# Shaping a minibinder against YaaA

## The starting interface

Our target is the peroxide stress protein YaaA from Actinomycetota, possibly a single domain of it.

Target sequence: MLILLPPSEKKATTAGPAISVYTGVLYNALSWATLTKSAQARGSKSLIIISAKYGVLKPLDVIEPYKQKINAGEMREEVTNELSQIPTELIIDCRSSTYKTVWTPPHEKSVEIKVFTKVDGTKKVITHMSKKTRGEVTRLLLLSKKLPTNPRELQAIVAQHYECELLPASENYPWVLEVIC

Starting binder: QLPPAIQLAQRLLKRLLKRREAYLASGGKMPEPDGAANDPDGALANAVTPTAEEDEAEIQKLQAKLAAWRQQQQ

Co-folded model of the target and the binder:
Amino acid sequence: MLILLPPSEKKATTAGPAISVYTGVLYNALSWATLTKSAQARGSKSLIIISAKYGVLKPLDVIEPYKQKINAGEMREEVTNELSQIPTELIIDCRSSTYKTVWTPPHEKSVEIKVFTKVDGTKKVITHMSKKTRGEVTRLLLLSKKLPTNPRELQAIVAQHYECELLPASENYPWVLEVIC
Amino acid sequence: QLPPAIQLAQRLLKRLLKRREAYLASGGKMPEPDGAANDPDGALANAVTPTAEEDEAEIQKLQAKLAAWRQQQQ
């Protein structure tokens, strides 16, 4: 299982582990420091952070805070080569749209997390709620007794805590898990 | 065998050296970011494009870090 995370514009003021340097809404909701040691060990194996400066990061990689813009074309080849060699049955994509162009995972085993809030029965996208829910889903998966190996198993785990719907993949796009927060 | 911090430094240095080669080959043009055109999350609101001078400073810093690590291995 791989979980793809975006970076955060909001950052700590000093160098440290990437998972602690990124301090935005998603990372606040993930709440790494309050995870059990076993959940952190799973996170160290499962989490990939896409950094605008560093490219592929693992949670405990030590980085410095930065303000650099992403250049996806500059790092796409390197990121693709690194991530395509990691054997996994399931890729859970929590990246924001800005960072998705850096790597296109195999659609058959990739699930995008799309978050909606229902307002008077209508699905709406609210950016801070999307970031928060992606962090919560990530936390849920790190604390789960059973790891998902496919999109339907992912849906089953998330459905214990959220209303969600799984949309099938095609040749042109991944699976989508629509999550109602 | 390599420490994670050294591996990260090597990867970043390789990318920056490649960017410097492109900058020199283009007659002094820094590559434009291609991820900034669509930023619905405001994730890039305060982000900046590095200058060639800032890149050179980072290259020198990474080269010094790697050299210091190699000296510790003696």

The binder has 74 residues. Its first helix lies against target Lys53, Tyr54 and Leu57, and offers arginines and a lysine to target Glu74, Glu77, Glu78 and Glu82. A long loop follows target Lys67 through Asn71 and reaches Glu9, Thr98 and Thr127. The second helix adds salt bridges to target Lys53 and Glu64.

Every structure and binding outcome here is computed, and none is measured. Each trial makes replacements in the template, the best design so far.

## The first helix and the long loop

Trial 1 is Arg15Tyr/Val48Ala. Binder Arg15 hydrogen-bonds to the backbone of target Lys53 and Tyr54, rests on Glu74 and Met75, and pairs with Glu78. Binder Val48 lies against target Lys67. Does this variant bind better or worse than the template?

Prediction: Far worse, so the template stays. Tyr15 still packs against the target but loses the hydrogen bonds and salt bridge. Ala48 keeps its backbone bonds to target Lys67 and Lys69 without the packing. Removing a positive charge from an acidic patch is a plausible cause, though either replacement could contribute.

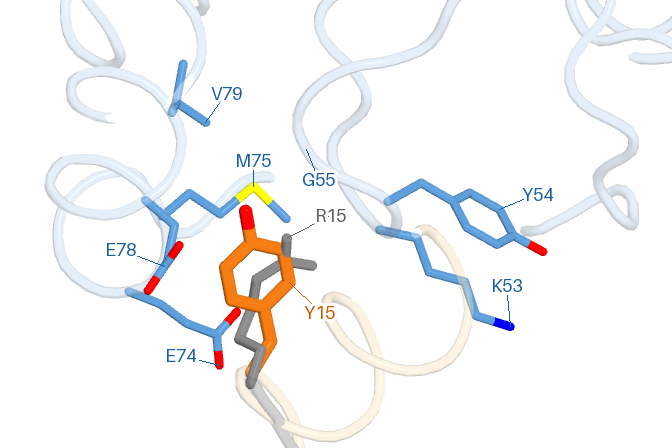
Arg15Tyr near target Tyr54, Met75 and Glu78, with the old side chain gray, the new one orange and target residues blue. Throughout, dashed lines are the polar contacts of just the one model drawn; the text follows the consensus of the predictions, so the two can differ.

Trial 2 is Ala43Gly, at a binder loop residue that only grazes target Glu9. If the binder carries it, does binding get stronger?

Prediction: No, it stays about the same, and we keep the template. Gly43 merely brushes target Glu9 and Lys131, so the missing methyl group probably contributes little.

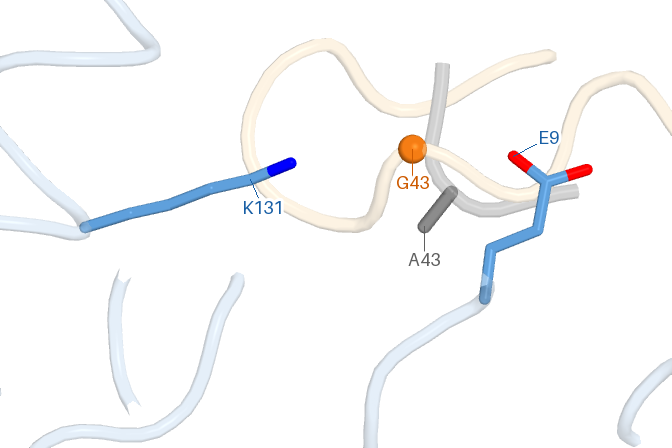
Ala43Gly with target Glu9 and Lys131.

Trial 3 is Asp41Glu. Binder Asp41 rests on target Thr127. Would adopting the longer acid improve our binder?

Prediction: No, it is a sideways move, which we leave aside. Glu41 has the same charge and the same partner, and its extra reach appears to buy nothing.

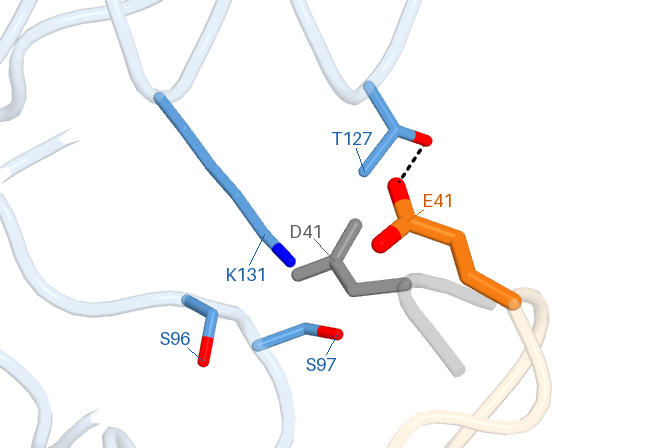
Asp41Glu with target Ser96, Ser97, Thr127 and Lys131.

Trial 4 is Pro33Tyr/Asp41Asn. Binder Pro33 leans on target Lys69, and Asp41 on target Thr127. How does this variant stack up against the template?

Prediction: Roughly level, so nothing is carried forward. Tyr33 spreads across target Lys69, Ile70 and Asn71, and Asn41 hydrogen-bonds to Thr127. Binder Asp34, however, loses its salt bridge to target Arg76, and gains and losses may cancel.

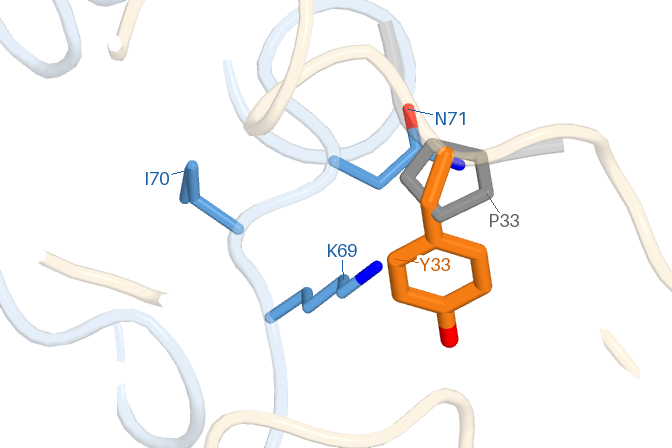
Pro33Tyr beside target Lys69, Ile70 and Asn71.

Trial 5 is Leu12Phe/Glu32Asn. Binder Leu12 sits against target Lys53 and Tyr54, while Glu32 bonds through its backbone to target Asn71. Is binding better or worse?

Prediction: Neither; it looks about equal, and the template stands. Phe12 covers the same residues as leucine, and Asn32 finds no lasting partner. Position 12 seems to have room for a larger nonpolar group.

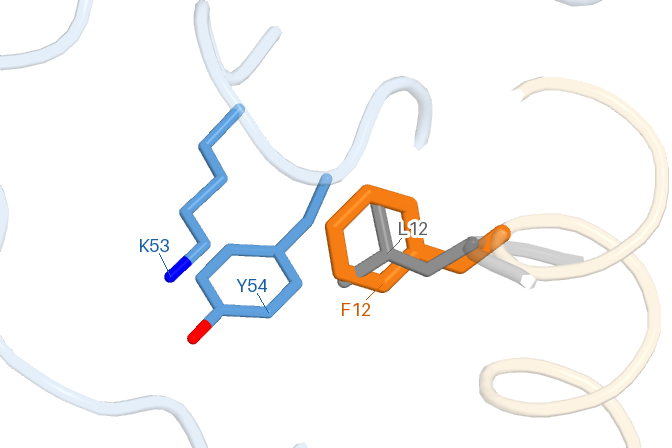
Leu12Phe beside target Lys53 and Tyr54.

Trial 6 is Pro33Ser/Ala45Asn. Binder Pro33 touches target Lys69, and Ala45 scarcely reaches target Glu9. Do these polar replacements strengthen binding?

Prediction: No, it hardly changes, and neither is kept. Ser33 holds the Lys69 contact and adds a hydrogen bond to the backbone of target Ile70, while Asn45 stays peripheral. As with Tyr33, the bridge from binder Asp34 to target Arg76 disappears, perhaps offsetting the gain.

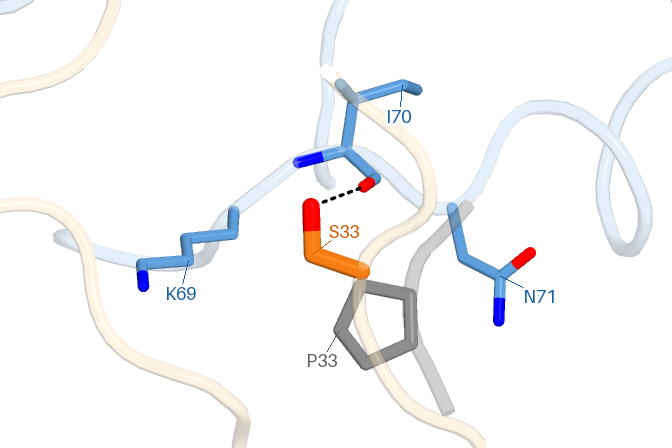
Pro33Ser beside target Lys69, Ile70 and Asn71.

Trial 7 is Glu32Tyr. Binder Glu32 engages the target only through its backbone bond to Asn71. Would switching to this variant improve the design?

Prediction: Yes, an improvement, and it becomes the template. Tyr32 packs along target Lys69, Ile70 and Asn71 and hydrogen-bonds to the Lys69 backbone. Binder Pro31 now supplies a backbone bond to Asn71. Although binder Pro33 and Asp34 give up some contacts, a ring that both covers surface and makes a polar bond likely outweighs them.

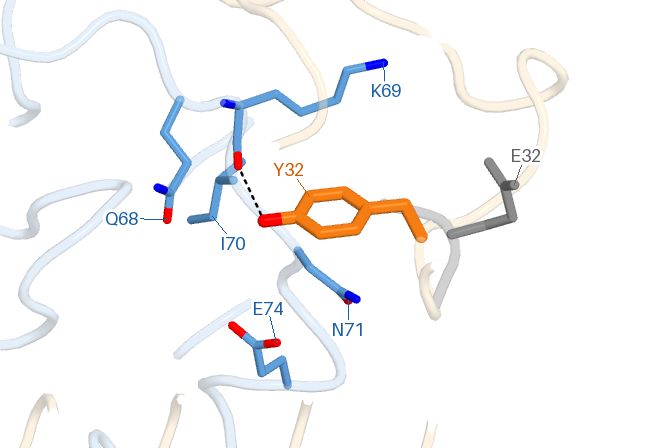
Glu32Tyr beside target Lys69, Ile70 and Asn71.

## Around target Tyr54, Lys69 and Thr98

Trial 8 is Leu8Tyr/Tyr32His. Binder Leu8 nestles against target Tyr54 and Leu57, and Tyr32 covers target Lys69 through Asn71. Where does this variant stand relative to the template?

Prediction: Far behind, and it is dropped. The binder cannot be placed reliably on the target, so no contacts explain the result. Tyrosine might crowd the site at position 8, or histidine might be a poor stand-in at 32; this trial cannot separate them.

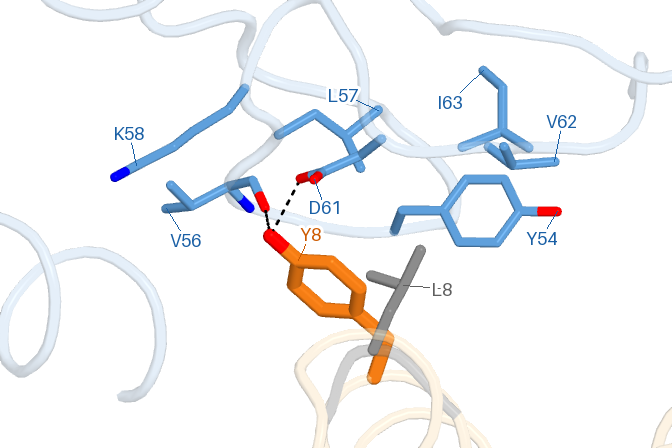
Leu8Tyr near target Tyr54, Val56 and Leu57.

Trial 9 is Arg11Trp. Binder Arg11 forms salt bridges with target Glu78 and Glu82 and a hydrogen bond to the Val56 backbone. Does tryptophan leave binding better or worse?

Prediction: Far worse, so arginine remains. Trp11 packs on target Tyr54, Gly55, Met75 and Glu78, even hydrogen-bonding to Glu78. Yet the salt bridges and Val56 bond are gone, and binder Arg15 trades its bridge to Glu78 for one to Glu74. Added packing apparently cannot substitute for charge pairing here.

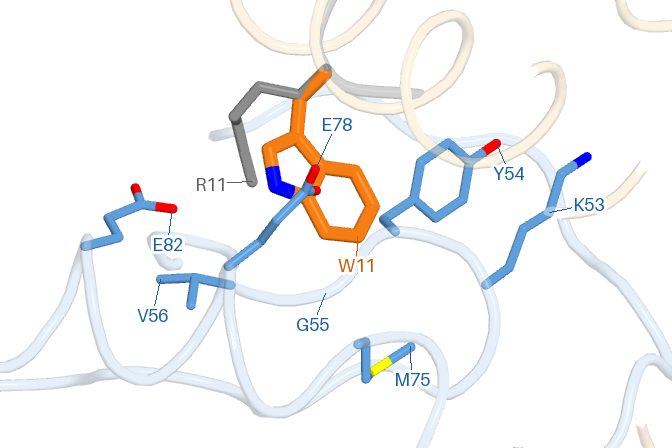
Arg11Trp near target Tyr54, Val56, Glu78 and Glu82.

Trial 10 is Ala43Asp. In the current template, binder Ala43 makes only glancing contact with target Thr98. With an acid here, does binding get stronger?

Prediction: Yes, it does, and this is our new template. Asp43 hydrogen-bonds to target Ser96 and to both the side chain and backbone of Thr98, while packing on Thr98 and Tyr99. Binder Ala47 also gains a backbone bond to target Glu9. A carboxylate readily accepts bonds from hydroxyls and backbone amides, which probably explains its advantage over alanine and glycine.

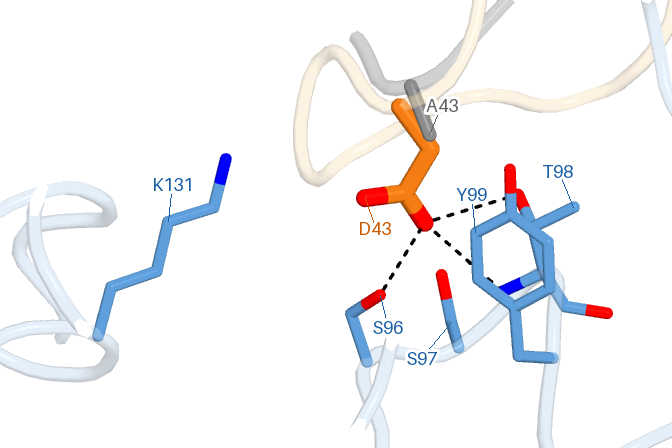
Ala43Asp beside target Ser96, Thr98 and Tyr99.

Trial 11 is Leu12Lys/Pro31Ala. Binder Leu12 packs against target Lys53 and Tyr54, and the Pro31 backbone bonds to target Asn71. Would this pair improve on the template?

Prediction: No, it is a large setback, and we discard it. Lys12 puts a positive charge beside target Lys53 and leaves Tyr54. Ala31 has no stable contact, and neighboring Tyr32 loses its hold on target Lys69. Charge repulsion and a looser loop are both plausible causes.

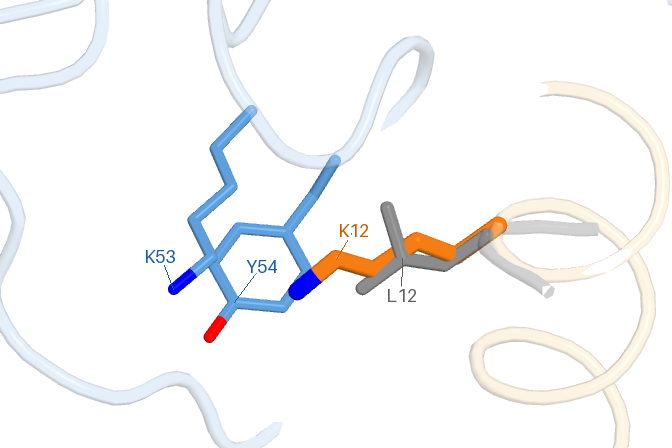
Leu12Lys beside target Lys53 and Tyr54.

## The loop near target Glu9 and Lys67, and its helical neighbor

Trial 12 is Val48Ile. Binder Val48 pairs its backbone with those of target Lys67 and Lys69 and packs on Lys67. How does isoleucine compare?

Prediction: About level, so valine stays. Ile48 reproduces these contacts, suggesting that the extra carbon finds nothing useful to touch.

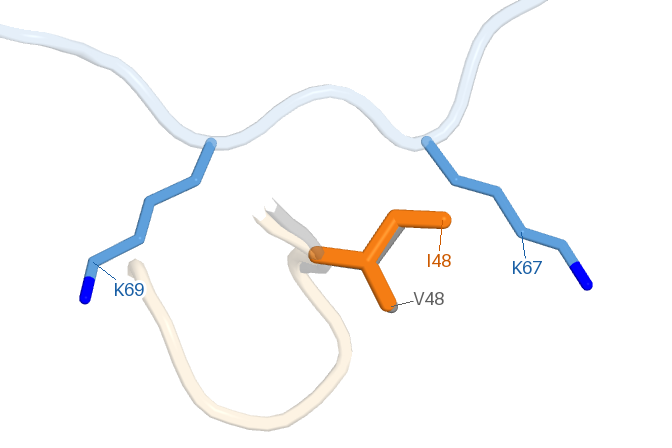
Val48Ile beside target Lys67 and Lys69.

Trial 13 is Ala47Ile. Binder Ala47 rests on target Lys69 and bonds through its backbone to target Glu9. Is binding better or worse with the larger side chain?

Prediction: Worse, and the template is unchanged. Ile47 packs on target Lys67 as well as Lys69, but the Glu9 bond is lost, as is the bond from binder Asp43 to the target Thr98 backbone. The branched side chain may push the loop out of position.

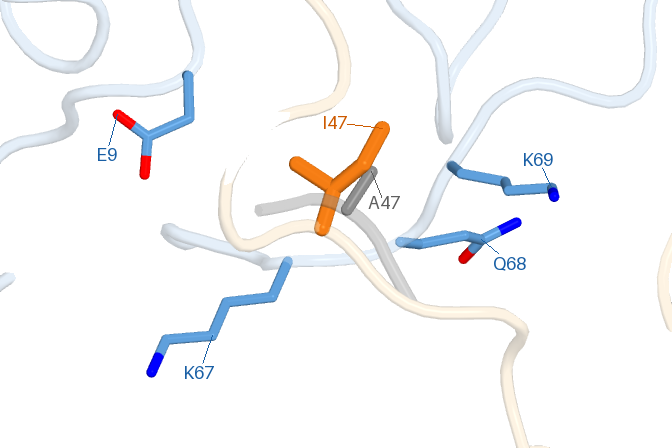
Ala47Ile near target Glu9, Lys67 and Lys69.

Trial 14 is Tyr32Glu/Ala45Lys. Binder Tyr32 bonds to the backbone of target Lys69 and packs on Lys69 and Asn71, while Ala45 just skims target Glu9. Does this pair tighten binding?

Prediction: No, it weakens instead, and is not kept. Glu32 returns to its backbone bond with target Asn71. Lys45 touches target Glu9 without forming a salt bridge, and binder Asp41 loses its bonds to target Ser97. Losing the ring is a likely cost, given trial 7, though Lys45 may share responsibility.

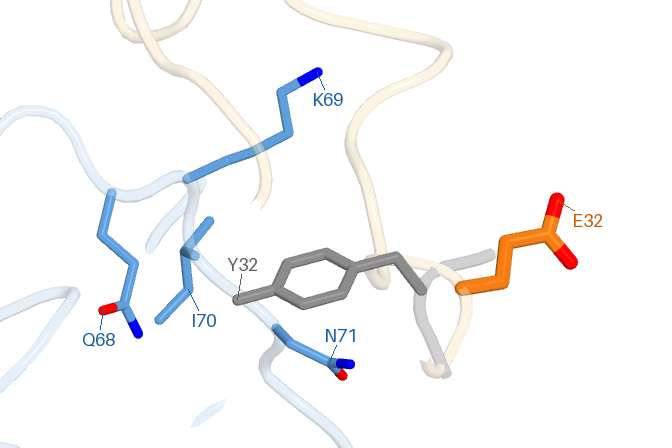
Tyr32Glu beside target Lys69, Ile70 and Asn71.

Trial 15 is Leu12Met/Leu44Ile. Binder Leu12 lies on target Lys53 and Tyr54, and Leu44 on target Lys69 and Thr98. Would taking this variant improve our binder?

Prediction: Yes, and it becomes the template. Met12 keeps leucine's partners, while Ile44 only lightly touches target Glu9, Ile70, Thr98 and Tyr99. Binder Asp39 gains a hydrogen bond to target Thr98, and Arg11 packs on target Glu82. These contacts do not clearly explain the gain, and neither replacement can be credited alone.

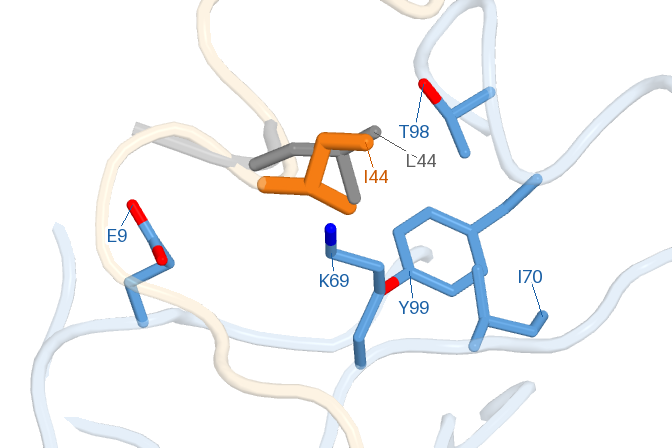
Leu44Ile near target Glu9, Lys69, Ile70, Thr98 and Tyr99.

## What the target asks of a binder

The best design carries Leu12Met/Glu32Tyr/Ala43Asp/Leu44Ile. It is predicted to bind far better than the starting design, with a confidently modelled interface.

Final binder: QLPPAIQLAQRMLKRLLKRREAYLASGGKMPYPDGAANDPDGDIANAVTPTAEEDEAEIQKLQAKLAAWRQQQQ

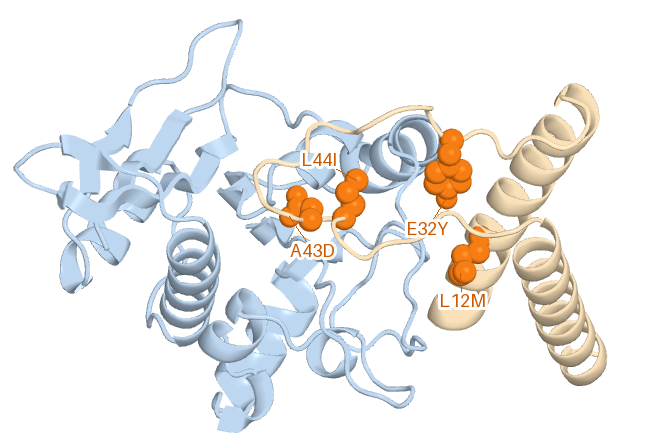
The final complex, with the target pale blue, the binder pale orange and the side chains that differ from the start as orange spheres.

On the first helix, the predictions favor arginines at binder positions 11 and 15, pairing with the acidic patch around target Glu78 and bonding to nearby backbone. The evidence is clearest for Arg11, which is tested alone. Beside target Tyr54 they favor nonpolar side chains: leucine at 8, and methionine at 12, where leucine and phenylalanine also appear acceptable.

In the loop, they favor tyrosine at binder position 32 against target Lys69 and Asn71, and aspartate at 43 against target Ser96 and Thr98. Pro31, a small Ala47 and valine or isoleucine at 48 accompany backbone bonds worth preserving. Isoleucine at 44 is supported only alongside Met12, while positions 33 and 41 seem tolerant of the replacements tried.

The predictions argue against trading the arginines for aromatic rings, adding bulk at 47 or giving up Tyr32. Less certainly, since each comes in a pair, they also warn against tyrosine at binder position 8 and a positive charge at 12, next to target Lys53.